# Side-chain substitutions in a minibinder against a bacterial DUF6378 domain-containing protein

Target: MNATDIATKAAELIGGDRAEQHGDKHKTFARIAAYWTVYLQNRPNPEAPISAVDVGFMMADLKKARAQAGLFNIDDFVDHIGYIACAGEIATRETKR

Starting binder: GKMTPEERFEENLEKAEEAFEAMDADDEDTYEDFVDALNALGALLNEMGKEEFLKLLEEMANQ

This is the structural model for those sequences.
Amino acid sequence: MNATDIATKAAELIGGDRAEQHGDKHKTFARIAAYWTVYLQNRPNPEAPISAVDVGFMMADLKKARAQAGLFNIDDFVDHIGYIACAGEIATRETKR
Amino acid sequence: GKMTPEERFEENLEKAEEAFEAMDADDEDTYEDFVDALNALGALLNEMGKEEFLKLLEEMANQ
């Protein structure tokens, strides 16, 4: 098994991508890099440590990037909403009701 | 053995997604596990620094 086969298998385990879709995987990482760069640069305090809430937003961006990969999968949309809801829950608990 | 930055990132990402998939609104332990996974990924990114981490993502995109 060569390095390409290993990377394809890992992507299938992480994102559910099929082996024949590995080209979209590289574009997905490029989208993720772009989204996370903008997110981190535009935080109210860009120098603050990355928090769990930040990671929740960033994971939602990851799901957005995967939704844009060309093969429609409703789970990418559901998961995007899920990570945003989780980020909101974390922020809510930290703020106290 | 010593893990590469890419291997550490991929491992933490996988753990975050697994914890997300395991979330059960009726089980507070799954919420705590999820928060721990997000904090672990955040801690790795804080350790690497924003420039190093974003460079890693660009390298992964250009493989």
């Amino acid at each position: 098994m060569n390095a390409t086969d290993i990377a394809t298998k890992a992507a299938e385990l992480i994102g559910g991508d099929r082996a024949e879709q590995h080209g979209d995987k590289h574009k997905t990482f490029a989208r993720i890099a772009a989204y996370w760069t903008v997110y981190l640069q535009n935080r109210p305090n860009p120098e603050a440590p990355i928090s769990a809430v930040d990671v929740g937003f960033m994971m939602a961006d990851l799901k957005k990037a995967r939704a844009q990969a060309g093969l429609f999968n409703i789970d990418d949309f559901v998961d995007h909403i899920g990570y945003i809801a989780c980020a909101g829950e974390i922020a809510t608990r930290e703020t106290k009701r | 053995g010593k893990m590469t930055p890419e291997e550490r990132f991929e491992e933490n990402l996988e753990k975050a997604e697994e914890a997300f998939e395991a979330m059960d609104a009726d089980d507070e332990d799954t919420y705590e596990d999820f928060v721990d996974a997000l904090n672990a990924l955040g801690a790795l990114l804080n350790e690497m620094g924003k420039e190093e981490f974003l460079k890693l993502l660009e390298e992964m995109a250009n493989q």

The 63-residue binder lays three helices across a mostly helical site. The target offers nonpolar surface at Trp36, Leu40, Ile50, Val55 and Met59, and charges at Lys63, Arg66, Asp79 and Arg93. None of these binders has been made or assayed; all structures and outcomes are predictions.

Each variant is built from and compared with the baseline, the best design so far. Substitutions always refer to the binder and carry forward only where stated.

## E17V + E21Q + F34Q + L38Y

Binder Glu17 forms salt bridges with target Lys63 and Arg66, while Glu21 lies near the like-charged target Asp79. Phe34 covers target Tyr83 and Cys86, and Leu38 meets target Ala52 and Val55.

Predicted affinity is far lower, and no reliable binding mode emerges. Lost salt bridges and disturbed packing probably outweigh any relief of repulsion.

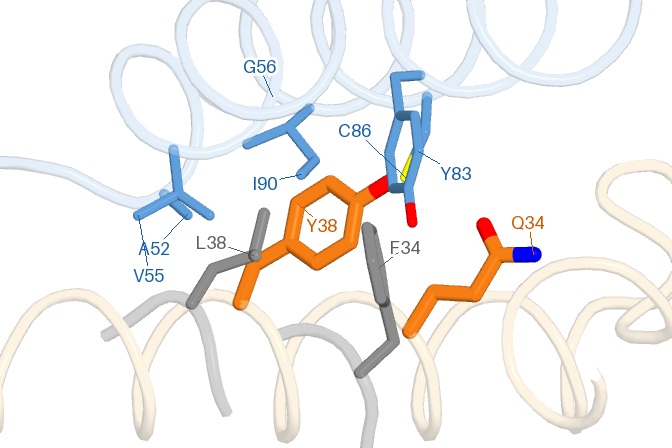
L38Y and F34Q near target Val55 and Tyr83, with old side chains gray, new ones orange and target residues blue. Throughout, dashed lines are the polar contacts of just the one model drawn; a bond that most other predictions lack is treated as absent in the text.

## E17I + Y31D + N46Y + M60D

Besides the salt-bridging Glu17, this variant replaces Tyr31, on target Glu89, Ile90 and Arg93; Asn46, hydrogen-bonded to the target's Ile50 backbone; and Met60, on target Phe29.

It ranks far lower and cannot be placed with confidence. Putting carboxylates at packing positions while removing polar partners is plausibly costly.

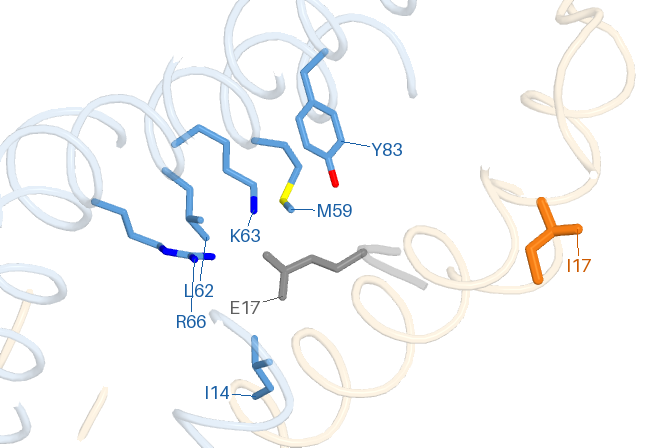
E17I, overlaid on the baseline pose, near target Met59, Lys63 and Arg66.

## A25G

Ala25, in a binder loop, makes no lasting target contact. Removing its methyl group leaves predicted affinity essentially unchanged. Glycine also stays clear of the target, which probably explains the indifference.

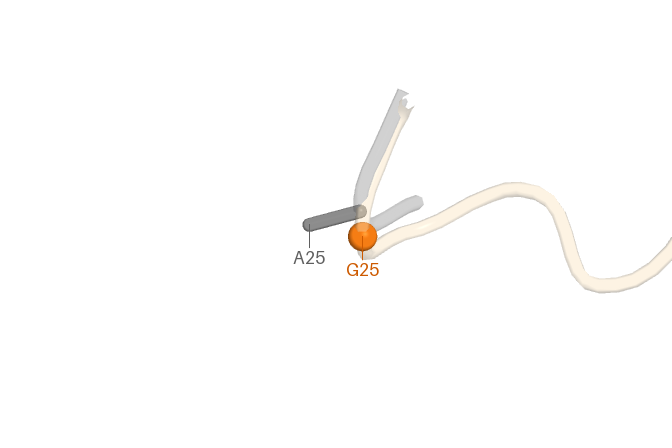
A25G, with no target residue close enough to draw.

## E17I + F20L + L57W + A61Y

Glu17 again gives up its charge, and Phe20, lying across target Asp79, Gly82 and Tyr83, loses its ring. Large aromatics replace Leu57, on target Ala33 and Trp36, and Ala61, on target Phe29 and Ala30.

The combination is predicted to diminish binding sharply. Its placement is uncertain, so crowding along the binder's third helix is only one possible cause.

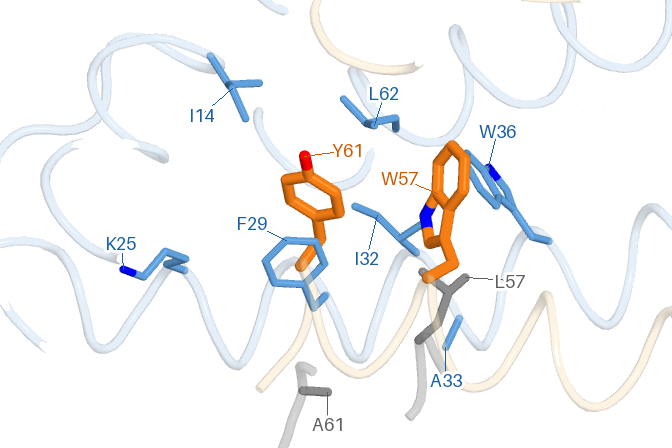
L57W and A61Y, overlaid on the baseline pose, near target Phe29, Ala33 and Trp36.

## A61Y

Here Ala61, near the binder's C-terminus and against target Phe29 and Ala30, changes alone. The variant ranks lower. Tyrosine keeps only the Ala30 contact, while binder Leu57 picks up Phe29. The ring may be too bulky for this close approach.

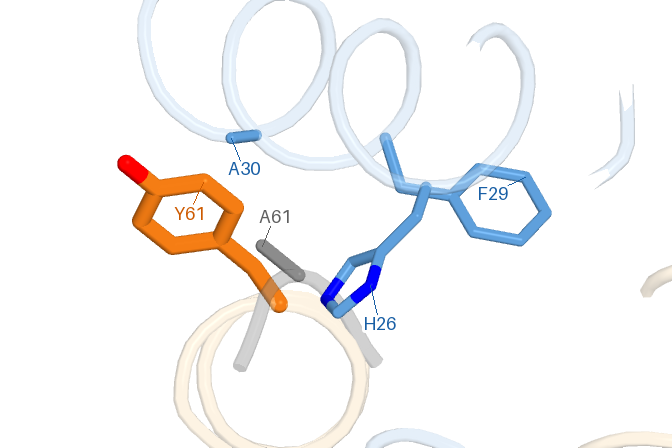
A61Y beside target His26, Phe29 and Ala30.

## E17M + F34Y + L41Y + A61I

Glu17 touches target Met59 in addition to its charged partners. Phe34 rests on target Tyr83 and Cys86, Leu41 on target Val55, and Ala61 on target Phe29 and Ala30.

Predicted affinity is much lower, although Tyr34 adds target Ile90, Ile61 adds target His26, and Tyr41 retains its partner. Met17 preserves the Met59 contact but cannot form salt bridges, suggesting that extra packing is a poor exchange for charge pairing.

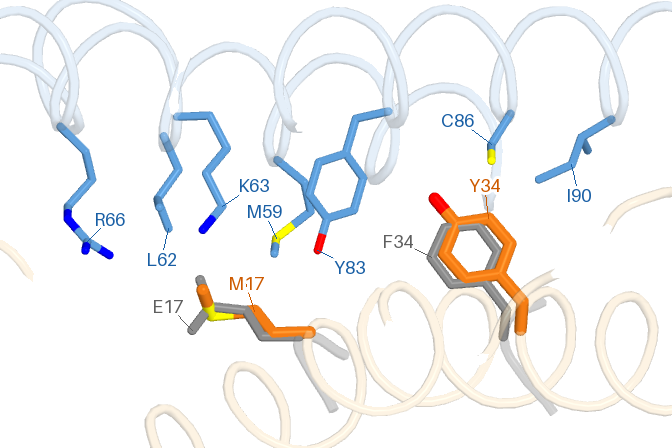
E17M and F34Y among target Met59, Lys63, Arg66 and Tyr83.

## A61G

This substitution deletes the methyl group that Ala61 presents to target Phe29 and Ala30. It is predicted to boost binding, and the variant becomes the baseline.

Gly61 only grazes target His26, Lys27 and Phe29, while binder Phe53 gains target Ile50. Taken with the tyrosine result, this suggests that less bulk lets the third helix settle more favorably.

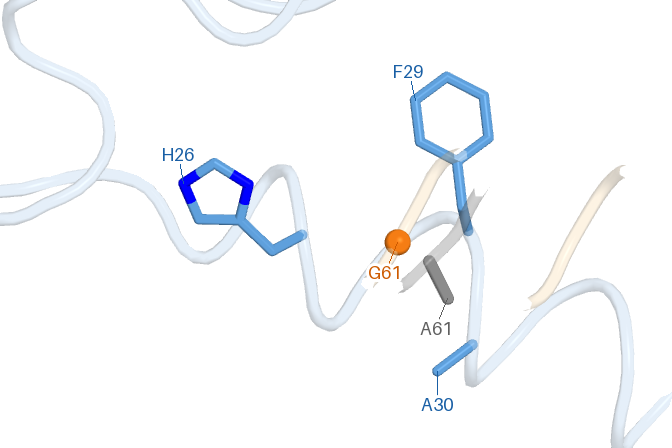
A61G beside target His26, Phe29 and Ala30.

## L54W

Leu54, on the binder's third helix, contacts target Ala33 and Thr37. With tryptophan, predicted affinity is lower. Only the Ala33 contact survives, and binder Lys50 and Leu57 lose target Leu40 and Ile32, respectively. The indole may push its neighbors away.

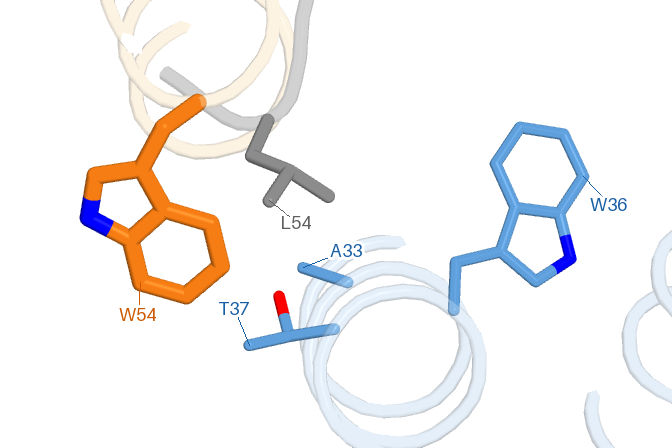
L54W near target Ala33, Trp36 and Thr37.

## L41I

Leu41, on the binder's second helix, leans against target Val55. Its isomer ranks lower. Ile41 still meets Val55, but despite some new contacts elsewhere, Glu17 loses target Met59 and Phe53 loses target Leu40 and Ile50. Branching nearer the backbone apparently alters how the binder sits.

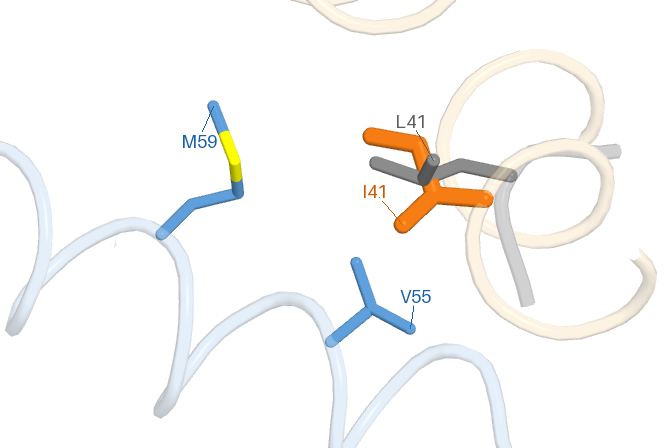
L41I beside target Val55 and Met59.

## Y31F + L45I + K50L + E58M

Tyr31 lies against target Glu89, Ile90 and Arg93, Leu45 against target Ile50, and Lys50 against target Leu40. Glu58 just brushes target Ala33.

The variant ranks higher, and all four substitutions join A61G in the baseline. Each new residue keeps the same partners. Elsewhere, Phe9 gains target Phe29 and Met23 gains target Cys86, while some other contacts lapse. Less polar side chains plausibly suit this largely nonpolar surface, though no single substitution can be credited.

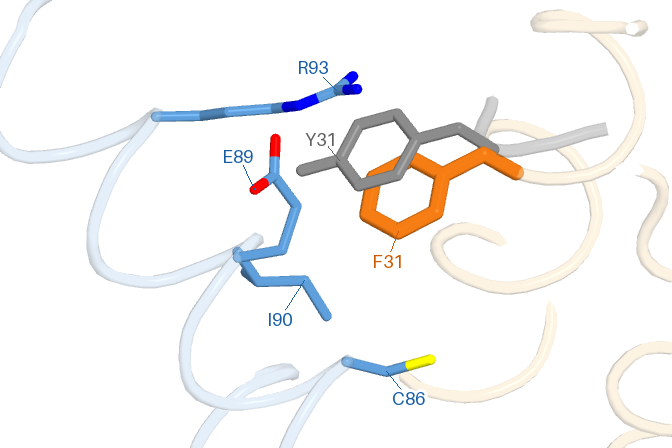
Y31F among target Cys86, Glu89, Ile90 and Arg93.

## E10Q + D26E + N46T + E51K

Binder Glu10, Asp26 and Glu51 have no persistent target partners; Asn46 touches target Pro49 and Ile50 and hydrogen-bonds to the latter's backbone.

The ranking is about the same, so the baseline stands. Thr46 keeps the Pro49 contact and the hydrogen bond, which may be what this position chiefly supplies.

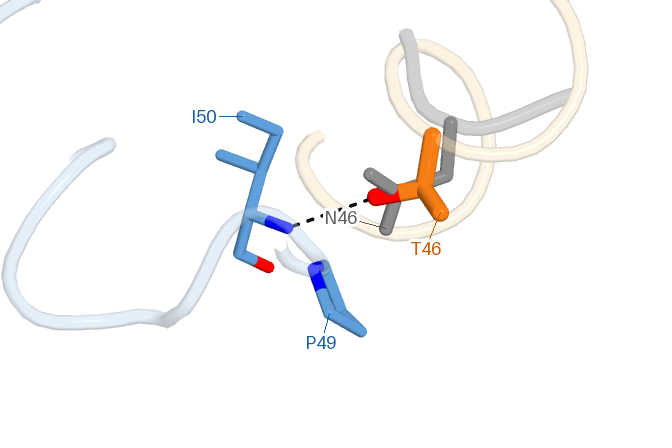
N46T beside target Pro49 and Ile50.

## F9L + F20V + L41V + N46F

Three side chains shrink: Phe9, on target Phe29 and Trp36; Phe20, on target Asp79, Gly82 and Tyr83; and Leu41, on target Val55. The hydrogen-bonding Asn46 becomes aromatic.

Predicted affinity falls steeply. Leu9 makes no steady contact, Val20 loses Asp79, and Phe46 meets target Ala48 and Pro49 without the hydrogen bond. The shorter residues probably leave the interface underfilled.

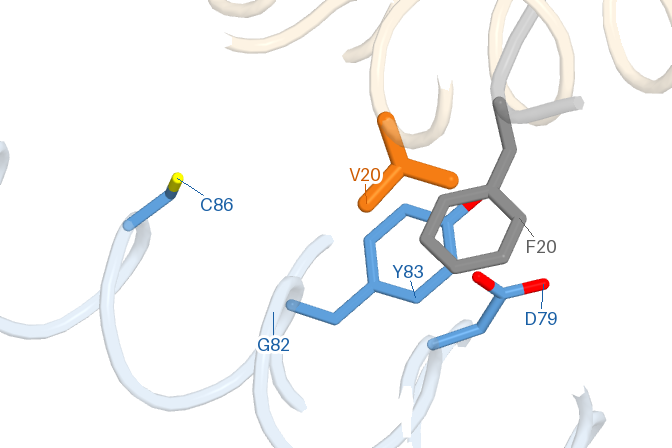
F20V near target Asp79, Gly82 and Tyr83.

## L38Y + N39Y + F53W + M58Q

Leu38 fits against target Ala52 and Val55, and Phe53 against target Trp36 and Leu40. Asn39 skims target Ser51 and Ala52, as Met58 does target Ala33.

This variant ranks far lower, with no dependable pose. Overcrowding is a reasonable guess, but L38Y, seen earlier with a similar result, again comes with other changes.

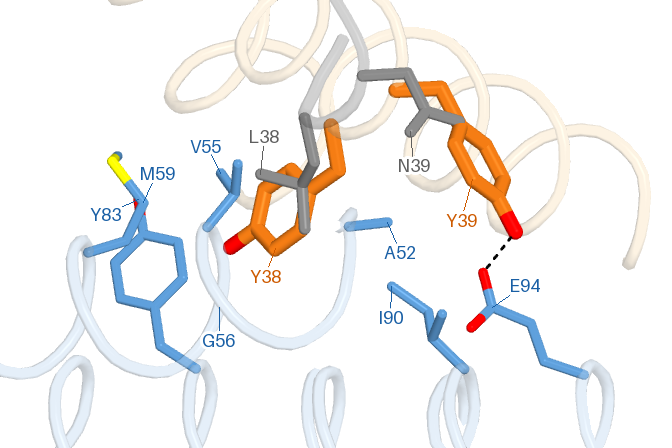
L38Y and N39Y near target Ala52, Val55 and Gly56.

## L54V

In the current baseline, Leu54 touches target Thr37. Shortening it makes little difference to predicted affinity, and leucine stays. Val54 keeps the contact that tryptophan loses, so a modest aliphatic group seems sufficient.

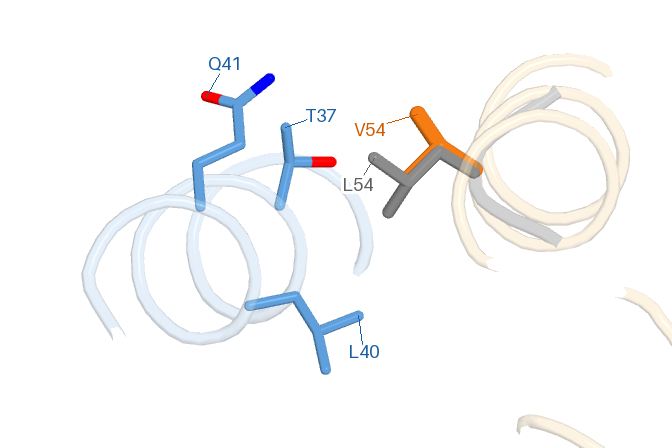
L54V near target Thr37, Leu40 and Gln41.

## F20W + I45M + M60Y + Q63H

Phe20 spans target Asp79, Gly82 and Tyr83, and Ile45 meets target Ile50. Met60 covers target Phe29, and its backbone hydrogen-bonds to target His26, which binder Gln63 also touches.

The set is predicted to diminish binding greatly. Trp20 gains a hydrogen bond to Asp79, and Met45 adds target Trp36 and Met58. However, Tyr60 lacks the His26 bond, His63 scarcely reaches that residue, and Glu17 loses target Met59. Local gains seem to cost overall fit.

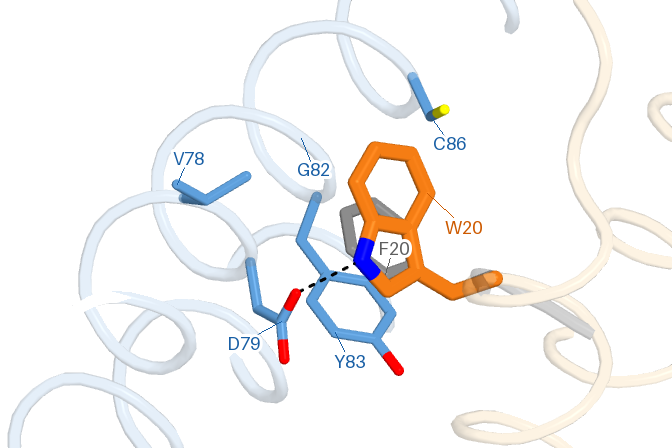
F20W near target Asp79, Tyr83 and Cys86, with the baseline binder overlaid on the variant's pose.

## A16L + I45F + M58K + M60A

Binder Ala16 and Met58 lightly touch target Tyr83 and Ala33, respectively. Ile45 contacts target Ile50, and Met60 engages target His26 and Phe29.

Predicted affinity is far lower. Leu16 reaches target Met59 and Tyr83, and Phe45 adds target Trp36 and Met58, but Ala60 nearly disengages. The binder shifts, and its Phe9, Leu13 and Glu17 lose packing contacts, perhaps wedged away by the added bulk.

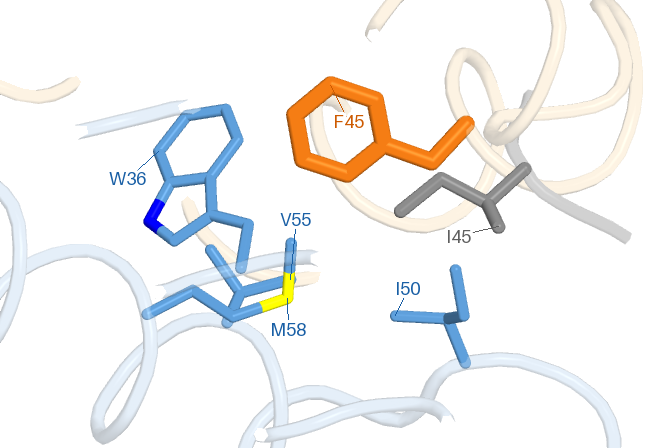
I45F among target Trp36, Ile50, Val55 and Met58.

## The final design: Y31F + L45I + K50L + E58M + A61G

The best design overall ranks higher than the start and has a confidently predicted interface.

Final binder: GKMTPEERFEENLEKAEEAFEAMDADDEDTFEDFVDALNALGALINEMGLEEFLKLLMEMGNQ

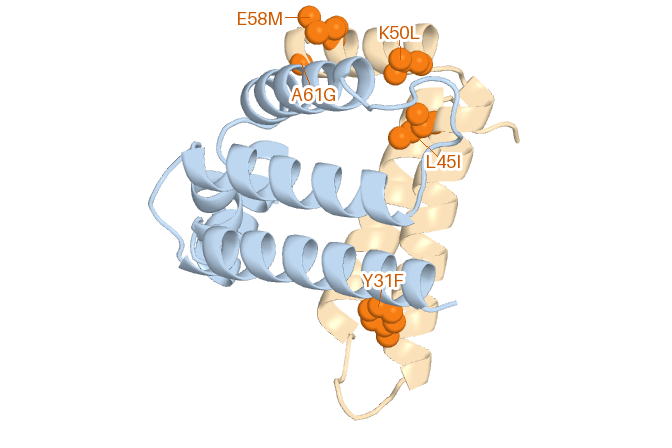
The final complex, with the target pale blue, the binder pale orange and substituted side chains as orange spheres.

## What the target asks of a binder

The predictions favor a closely fitted nonpolar face. Binder Phe9 and Phe53 meet target Trp36, Phe20 and Phe34 meet target Tyr83, and Phe31 covers target Ile90. Aliphatic residues at binder positions 13, 35, 38, 41, 45, 50, 54 and 57 fill out the surface, with leucine preferred to isoleucine at 41. Near target His26 and Phe29, the favored pair is binder Met60 and Gly61.

Polar contacts complete the fit: binder Glu17 pairs with target Lys63 and Arg66, binder Glu28 and Glu32 with target Arg93, and asparagine or threonine at 46 with the target's Ile50 backbone. Every variant lacking Glu17 ranks far lower, although none changes it alone.

Single substitutions argue against large aromatics at 54 and 61. Combined ones caution against shrinking the aromatic anchors or putting charges at packing positions. Added contacts at one position are a poor guide when the rest of the interface loosens.